The site on this target, the protein with UniProt accession C3NG28, posed a problem of mixed chemistry. Aliphatic side chains on helices lay beside loops with exposed backbone and among polar and charged residues, so a binder had to cover nonpolar surface without stranding groups that need hydrogen-bond partners. The starting binder was a 119-residue nanobody (VHH). All structures and binding effects described here were predicted by computation, and none was measured.

Target sequence: MLIIIRPSGEIALKSPRSRRNFEHTLANNIRSVIKEGKIWRSQGVLFLEVNDNNKNIEELSKVFGIASFSPVMSIKSYNNNLEDIINKAKEVFAEIVKGKIFSVRAKRIGSHNFTSLDVQRKVGEALYPFSRGVNLENPEVEVFIEIRNDVAYFYYKIIKGPRGLPVGVAGKTVVLFSGGIDSPVATWMMMKRGSIPVILNFNLGGSVHRKFVLEELSVLRKWSGGHKLKLFIVNGTDVLIKLSQIEKRNRVVMLKRVMYKVAERLCDKANAKSITTGESLSQVSSQTMTNLYVTEYGIKYPIFRPLIGFDKEEIVELARKIGTYEYSIKLPEYCAISTKARTSVELDEVLKDEENLNIDYEKVLENSEVIEI

Starting nanobody sequence: EVQLVESGGGLVQPGGSLRLSCAASGFTVSSNYMSWVRQAPGKGLEWIGRIYTSGDTSYNPSLKSLVTISRDNSKNTLYLQMNSLRAEDTATYYCAREGRYLSDAFDIWGQGTTVTVSS

Co-folded model of the target and the binder:
Amino acid sequence: MLIIIRPSGEIALKSPRSRRNFEHTLANNIRSVIKEGKIWRSQGVLFLEVNDNNKNIEELSKVFGIASFSPVMSIKSYNNNLEDIINKAKEVFAEIVKGKIFSVRAKRIGSHNFTSLDVQRKVGEALYPFSRGVNLENPEVEVFIEIRNDVAYFYYKIIKGPRGLPVGVAGKTVVLFSGGIDSPVATWMMMKRGSIPVILNFNLGGSVHRKFVLEELSVLRKWSGGHKLKLFIVNGTDVLIKLSQIEKRNRVVMLKRVMYKVAERLCDKANAKSITTGESLSQVSSQTMTNLYVTEYGIKYPIFRPLIGFDKEEIVELARKIGTYEYSIKLPEYCAISTKARTSVELDEVLKDEENLNIDYEKVLENSEVIEI
Amino acid sequence: EVQLVESGGGLVQPGGSLRLSCAASGFTVSSNYMSWVRQAPGKGLEWIGRIYTSGDTSYNPSLKSLVTISRDNSKNTLYLQMNSLRAEDTATYYCAREGRYLSDAFDIWGQGTTVTVSS
Repeated sequence: MLIIIRPSGEIALKSPRSRRNFEHTLANNIRSVIKEGKIWRSQGVLFLEVNDNNKNIEELSKVFGIASFSPVMSIKSYNNNLEDIINKAKEVFAEIVKGKIFSVRAKRIGSHNFTSLDVQRKVGEALYPFSRGVNLENPEVEVFIEIRNDVAYFYYKIIKGPRGLPVGVAGKTVVLFSGGIDSPVATWMMMKRGSIPVILNFNLGGSVHRKFVLEELSVLRKWSGGHKLKLFIVNGTDVLIKLSQIEKRNRVVMLKRVMYKVAERLCDKANAKSITTGESLSQVSSQTMTNLYVTEYGIKYPIFRPLIGFDKEEIVELARKIGTYEYSIKLPEYCAISTKARTSVELDEVLKDEENLNIDYEKVLENSEVIEI
Repeated sequence: EVQLVESGGGLVQPGGSLRLSCAASGFTVSSNYMSWVRQAPGKGLEWIGRIYTSGDTSYNPSLKSLVTISRDNSKNTLYLQMNSLRAEDTATYYCAREGRYLSDAFDIWGQGTTVTVSS
């Protein structure tokens, strides 16, 4: 089976040097995911030759950097012979258009003795006797002919990919991964921009919390373009005990600041240049504009919040699409960074409390469990 | 009403063993995350370990080989077994209930029981 893979339009718009790098990374990622295939680049697309099975189609549908892909039939069109193209189109498409209203789309790359319109007209005429008629605006089935130099490709399926950029082109980000609904979605969104996530989890729920975090990462691993996911698990209980020394209204923001500062040390260790969270504006009281400002105050790496503008229902919809939702909803309530107390913090008070707590962030990270998925 | 009472502390020789008890009233131990915490003279609080609602446990890595947390649901009682005790294990030992939400931290504490490790 031969497959034409169309890179995301964003890749096609890059400079020639950048486009070559992104296409090369995309090809390597596909090769890591589809182990028994042959892949090569040609004039802005990738070709994959692989055994025909549904597993390969499903795996390709999760590779970031793919806009779409199509299984194809092909012929070599010696001397630009349009009659050979018409005859092959009848062989491939006759059963596809049988009893249906159809349309023909054609495109050409290279120099030919005919136009794309000539191909559409001639193939349409040849297929018409098998069909119920032609409708260019609203066909029941659409068939495609793509002529690339001396080879013609024939397809009628266009399978959507996830778009975005190939995982690996944008460097590393440390993701604060609680394992609730939001943090897996934020991880997915950063991978969609070509970033490799380094996962930092503060475990507050023991073995049950750990179990569902690992299941969520196993799901996300299917979207990583063959890149392994590195997980750092920190026991948060010593931090909770220290938080008992400060006012309740400051504790959630303070815990998040501790997480951010541990994430800074992990950025240094893993050579990551940003910290990513699943926070959205005003979703909970700790995530007001003021509280988010205090939470990130003085942090030396940029904080990326890919969900900052998202409604909770939009996040849930993405979590279902990604496949992490069913595990996220099983987390114990004790794992939630939440409060019934109103969280309304003041910067100077939080900074004073932080100085007094004197937490050794390096030691917290050093005591982590490290797992590669 | 809601109460935690530790017992079983006292004087023990180095290398000895001791089992502390924490009797709970006004709530169900098995429905809550429960911890043991200690405070040596002149030092801060040190977390020893936690038992989860599932019955699983987790421990401070520096103490893991020396302690075991268990519970008896029929007696609504939490236990801390300590072995191979050393002079540095001299402390007041507390049991504590973890609050339902993070901002509550540990919401119920016992009065503590004192363990002295000395020849």

Numbering ran sequentially along each chain and did not follow an antibody scheme; every residue cited with a number above 200 belongs to the target, and the others to the binder. Each variant was built on and compared with the reference, the best design up to that point.

V29F/S31R/N32Y/S58D/E98W was predicted to strengthen binding and became the reference. In CDR3, E98 had rested against target Y334, whereas W98 lay on T237 and L240, a helical surface that plausibly suited an indole better than a carboxylate. D58 gave CDR2 a new contact with G206. In CDR1, position 32 lost its hydrogen bond to Y334, and none of the three mutated residues kept a steady hold on the target. The gain could not be assigned to any one mutation.

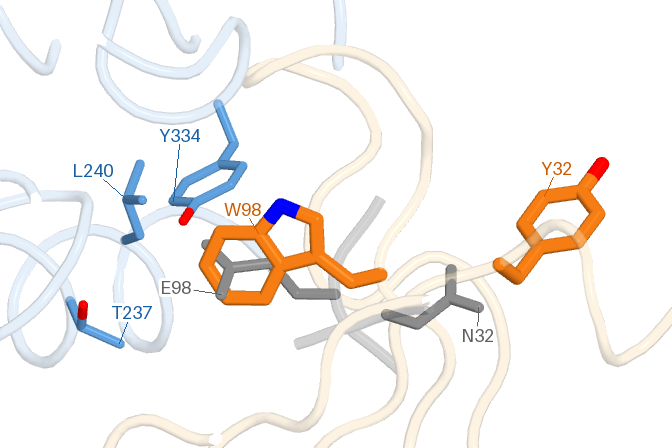
E98W and N32Y are shown with target T237, L240 and Y334, with old side chains in gray, new ones in orange and target residues in blue. The close-ups each come from a single predicted structure, whose polar contacts are dashed; the text goes by what most predictions agree on, which may be fewer bonds.

With L102F, computed binding went down slightly, and the reference was kept. L102 in CDR3 had sat among target L204, L240, L255 and I337. The phenyl ring kept the last three and exchanged L204 for V252 and A336, while W98 lost L240 and framework W47 lost I241. This hydrophobic pocket apparently admitted a ring, but at a small cost to neighboring packing.

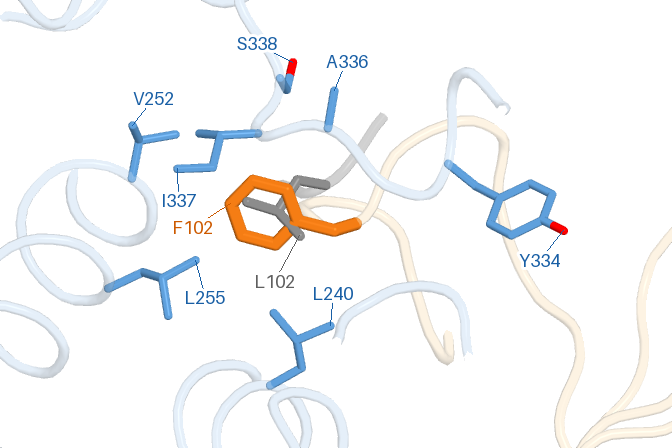
L102F is shown among target L240, V252, L255, A336 and I337.

A105L left predicted binding about the same and was not carried forward. A105 in CDR3 had only grazed target R251, whereas leucine reached L240 and S244. The nanobody shifted, gaining a hydrogen bond from D56 to S207 but losing the contacts of L45 with I241, Y52 with Y334 and L102 with L240. Gains and losses seemed to cancel.

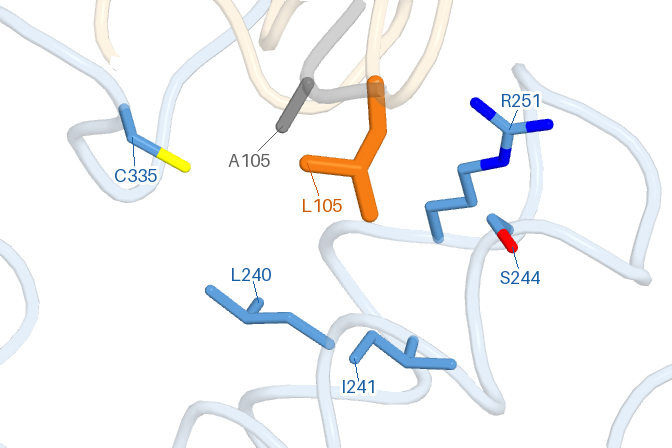
A105L is shown with target L240, I241, S244 and R251.

The modelled interface was also essentially no better or worse with D58Y/A105M, so the reference stood. Where D58 had met only G206, tyrosine lay along target N203 to G206 and hydrogen-bonded to the side chain and backbone of N203. M105 reached L240 and L243. However, the salt bridge between binder D104 and target K248 disappeared, which may have offset the added packing.

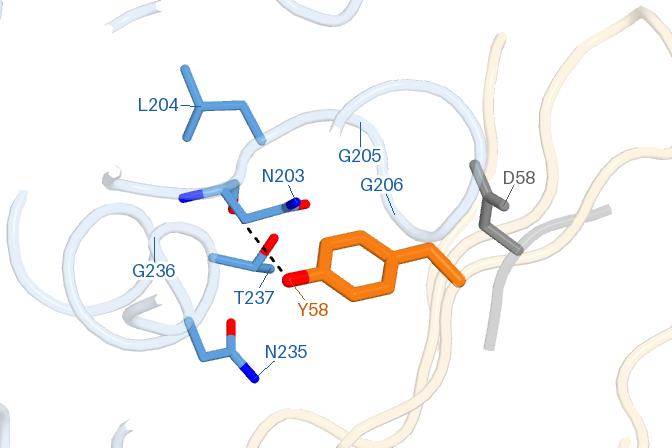
D58Y is shown beside target N203 to G206 and N235 to T237.

Y52I made no appreciable difference to computed binding and was not retained. Isoleucine at this CDR2 position leaned on target Y334 as tyrosine had, while framework W109 replaced W47 against I241. In this pose, nonpolar contact at position 52 did not appear to require a ring.

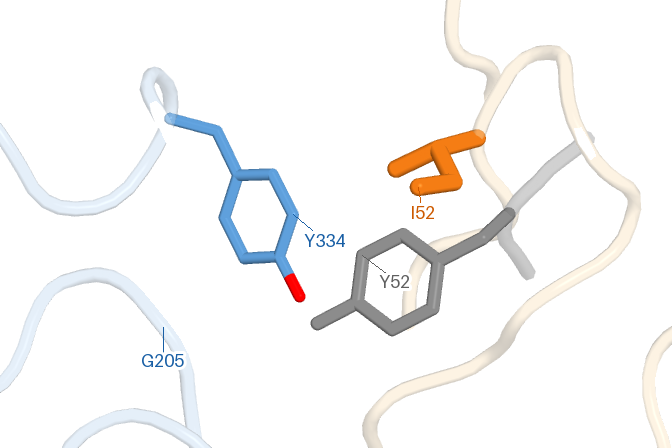
Y52I is shown with target G205 and Y334.

The S54E/A105L variant was expected to be a far stronger binder and became the reference. S54 in CDR2 had lacked a stable partner, but the longer glutamate reached target V208, and L105 again settled on L240 and S244. The pose shifted, with Y52 leaving Y334 to lie on G206 and hydrogen-bond to T237, and R50 also closing against T237. Because A105L alone had been neutral, the gain depended on adding S54E, perhaps because contacts from both loops together stabilized the new orientation.

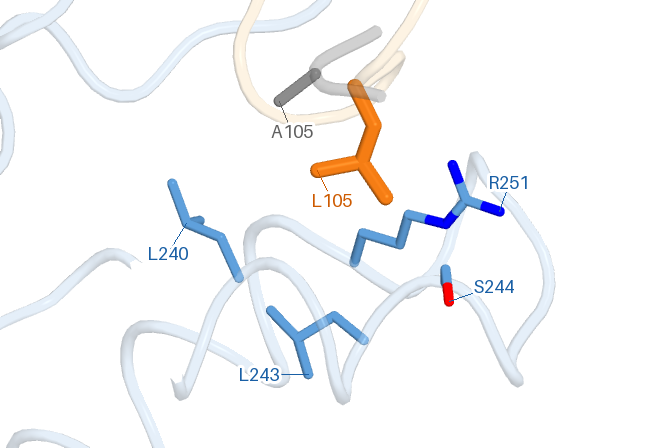
A105L is shown with target L240, L243, S244 and R251.

E54S/D56T/L105M was predicted to weaken binding greatly and was discarded. S54 no longer reached target V208, and T56 lost the hydrogen bonds that aspartate had made to the side chain and backbone of S207. M105 kept L240 and formed a backbone hydrogen bond to R251, but gave up S244. The nanobody moved, and Y52 returned to Y334. Release of CDR2 from the G205 to V208 segment was a plausible cause, although the three effects were not separated.

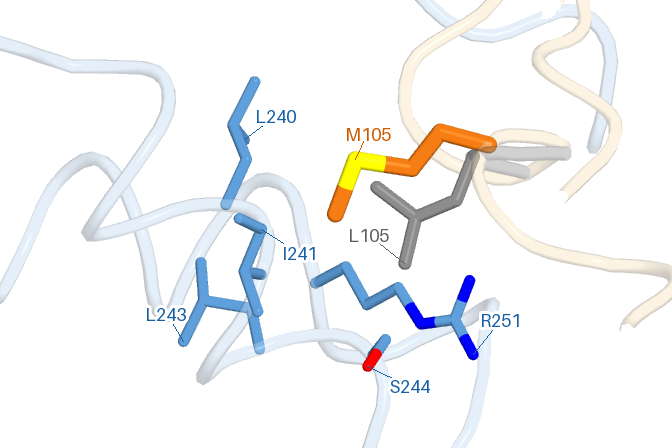
L105M is shown with target L240, I241, L243, S244 and R251.

With the single reversion L105A, computed binding fell steeply, and leucine was retained. Leucine had spanned target L240 and S244, whereas the alanine variant could not be placed reliably on the target, so its contacts could not be interpreted. E54 was thus insufficient without L105, just as L105 had been insufficient alongside S54, which suggested that the two mutations had cooperated.

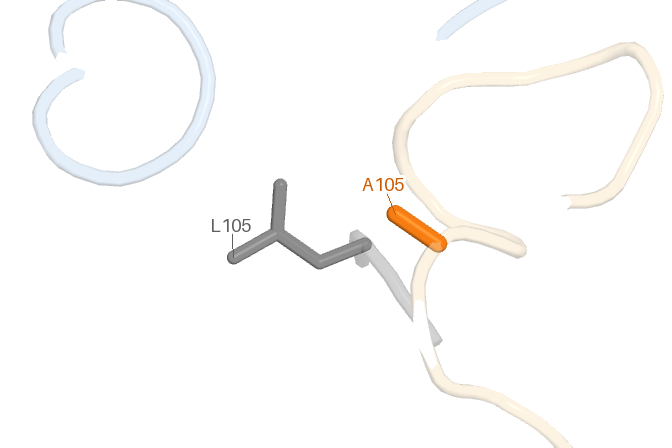
L105A is shown with the previous binder superimposed on the new pose.

D58H improved the modelled interface by a large margin and was adopted. In the reference pose, D58 had hydrogen-bonded to target N235 and T237. Histidine rested against both and formed a hydrogen bond to D238, while the backbones of Y33 and W98 gained hydrogen bonds to Y334. The likely benefit was that a ring able to donate a hydrogen bond replaced a negative charge near the acidic D238.

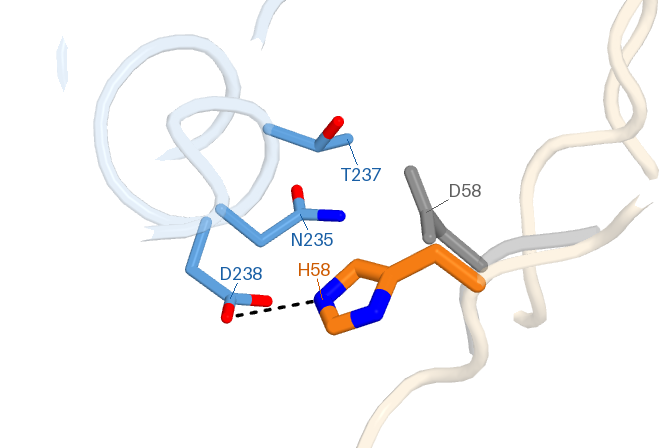
D58H is shown with target N235, T237 and D238.

E54T/G99S/L102I/S103E raised computed binding slightly and became the reference. L102 had by then lain against target R251 and V252. Isoleucine engaged L240, V252, L255 and I337 and preserved the main-chain hydrogen bond with S338. E103 kept the hydrogen bonds made by serine and added packing against T339, while D104 gained a salt bridge to K340. T54 only brushed V208, and position 99 remained marginal. Better filling of the pocket and an added acid near the target lysines may have outweighed the diminished contact at position 54.

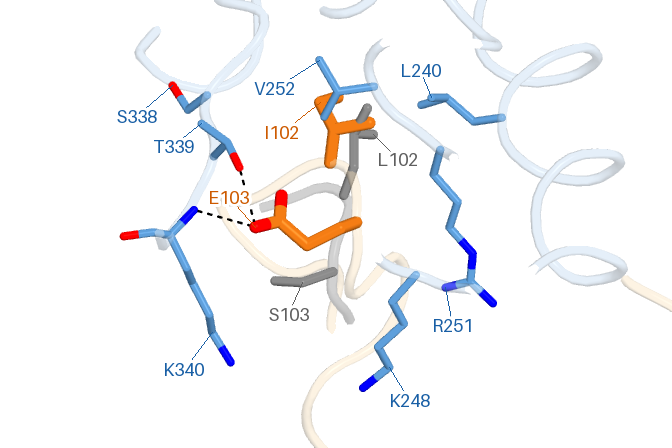
L102I and S103E are shown with target L240, K248, R251, V252 and S338 to K340.

The Y32K/W98V/R100H variant was expected to be a weaker binder and was set aside. Valine kept the contacts with target Y334 but lost those of tryptophan with T237, L240 and I241. H100 hydrogen-bonded to E333 where arginine had formed a salt bridge, and position 32 stayed peripheral. Nearby, L105 lost S244 and F106 lost I241. Reduced nonpolar coverage, the missing charge pair or both could have accounted for the decline.

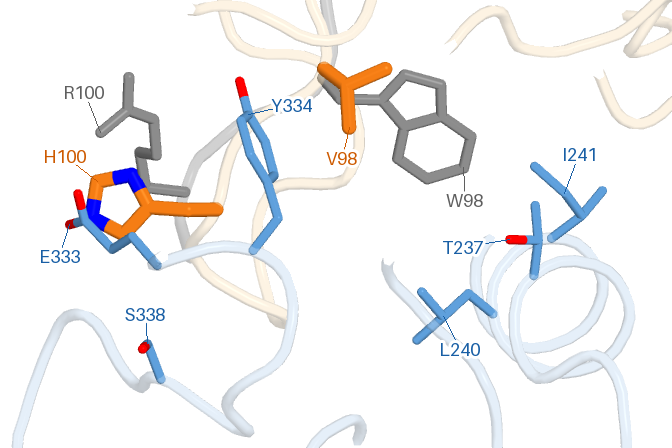
W98V and R100H are shown with target T237, L240, I241, E333 and Y334.

With R50Y/S99G, the modelled interface deteriorated sharply, and the reference was unchanged. R50 in CDR2 had linked the backbone of target L204 to T237 through hydrogen bonds. Tyrosine bonded instead to N235 and D238 and lay against T237 and I241, while Y33 lost its contact with G205 and its backbone hydrogen bond to Y334. Position 99 scarcely met Y334 as either residue, which pointed to position 50 as the likelier cause.

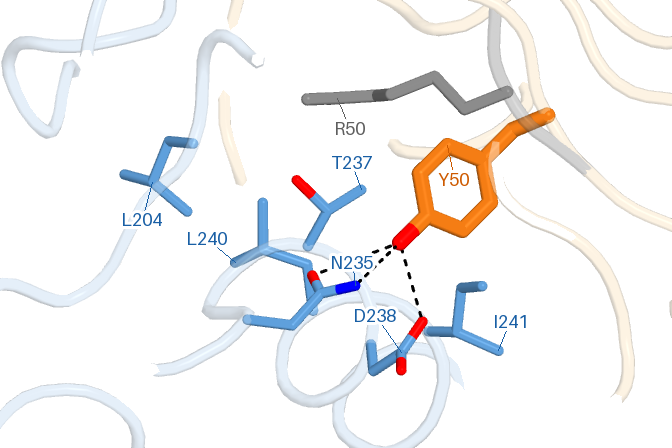
R50Y is shown with target L204, N235, T237, D238 and I241.

R50Y alone was likewise predicted to weaken binding greatly and was rejected. Tyrosine made the same exchange of partners, Y33 suffered the same losses, and in both variants W47 left T237. This mutation was therefore sufficient without S99G. Although Y33 picked up a hydrogen bond to the L204 backbone, that apparently did not replace a guanidinium group able to bond to two parts of the target at once.

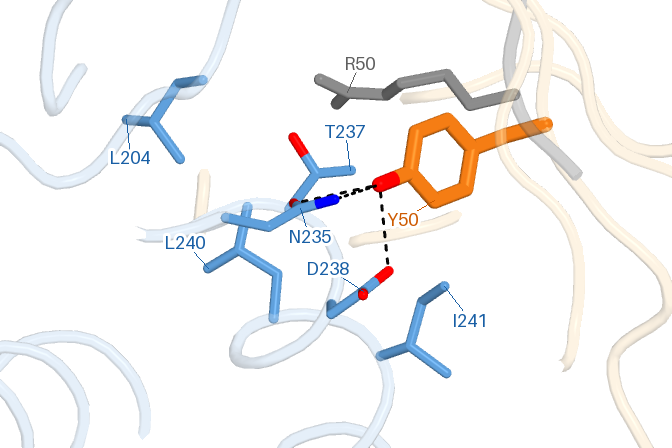
The single mutation R50Y is shown with target L204, N235, T237, D238, L240 and I241.

With D56Q/I102V, computed binding stayed roughly level, and neither mutation was carried forward. Glutamine preserved the hydrogen bonds of aspartate to the side chain and backbone of target S207, though it no longer rested against that residue. The smaller valine lost L240 but kept V252, L255, I337 and the main-chain hydrogen bond with S338. Elsewhere, E103 reached target A341, and H58 lost its hydrogen bond to N235. The pair was probably tolerated because the principal interactions at both positions survived.

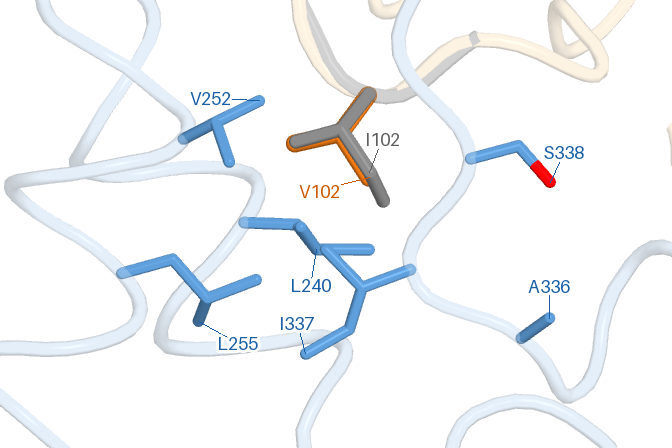
I102V is shown with target L240, V252, L255, A336, I337 and S338.

The best design overall was the reference established by E54T/G99S/L102I/S103E. Relative to the start it carried V29F/S31R/N32Y/S54T/S58H/E98W/G99S/L102I/S103E/A105L. It was expected to be a far stronger binder than the starting nanobody, and its interface was modelled with confidence.

Final nanobody sequence: EVQLVESGGGLVQPGGSLRLSCAASGFTFSRYYMSWVRQAPGKGLEWIGRIYTTGDTHYNPSLKSLVTISRDNSKNTLYLQMNSLRAEDTATYYCARWSRYIEDLFDIWGQGTTVTVSS

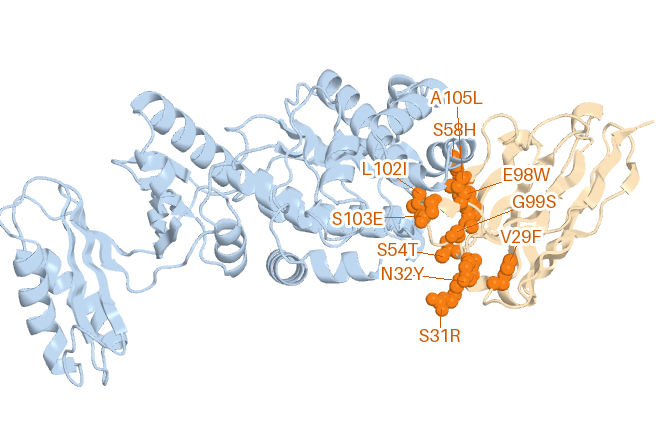
The whole final complex is shown with the target in pale blue, the binder in pale orange and side chains that differ from the start as orange spheres.

Overall, the predictions favored a CDR3 that covered the target's helical surface with well-fitted nonpolar side chains: a large aromatic at 98 over T237, L240 and I241, a branched aliphatic at 102 in the pocket formed by V252, L255 and I337, leucine at 105 against L240 and S244, and F106 on I241. Complementary charges bordered this core, with R100 facing target E333, and E103 and D104 near K248 and K340. In CDR2, they favored arginine at 50 to bridge L204 and T237, histidine at 58 beside D238, and a side chain at 56 able to hydrogen-bond to S207. They disfavored tyrosine at 50 and, in the later pose, alanine at 105 and aspartate at 58. Shortening 98 and 100 together accompanied a plain loss, and phenylalanine at 102 carried a slight one. Added contacts offered little predicted benefit when they displaced existing ones.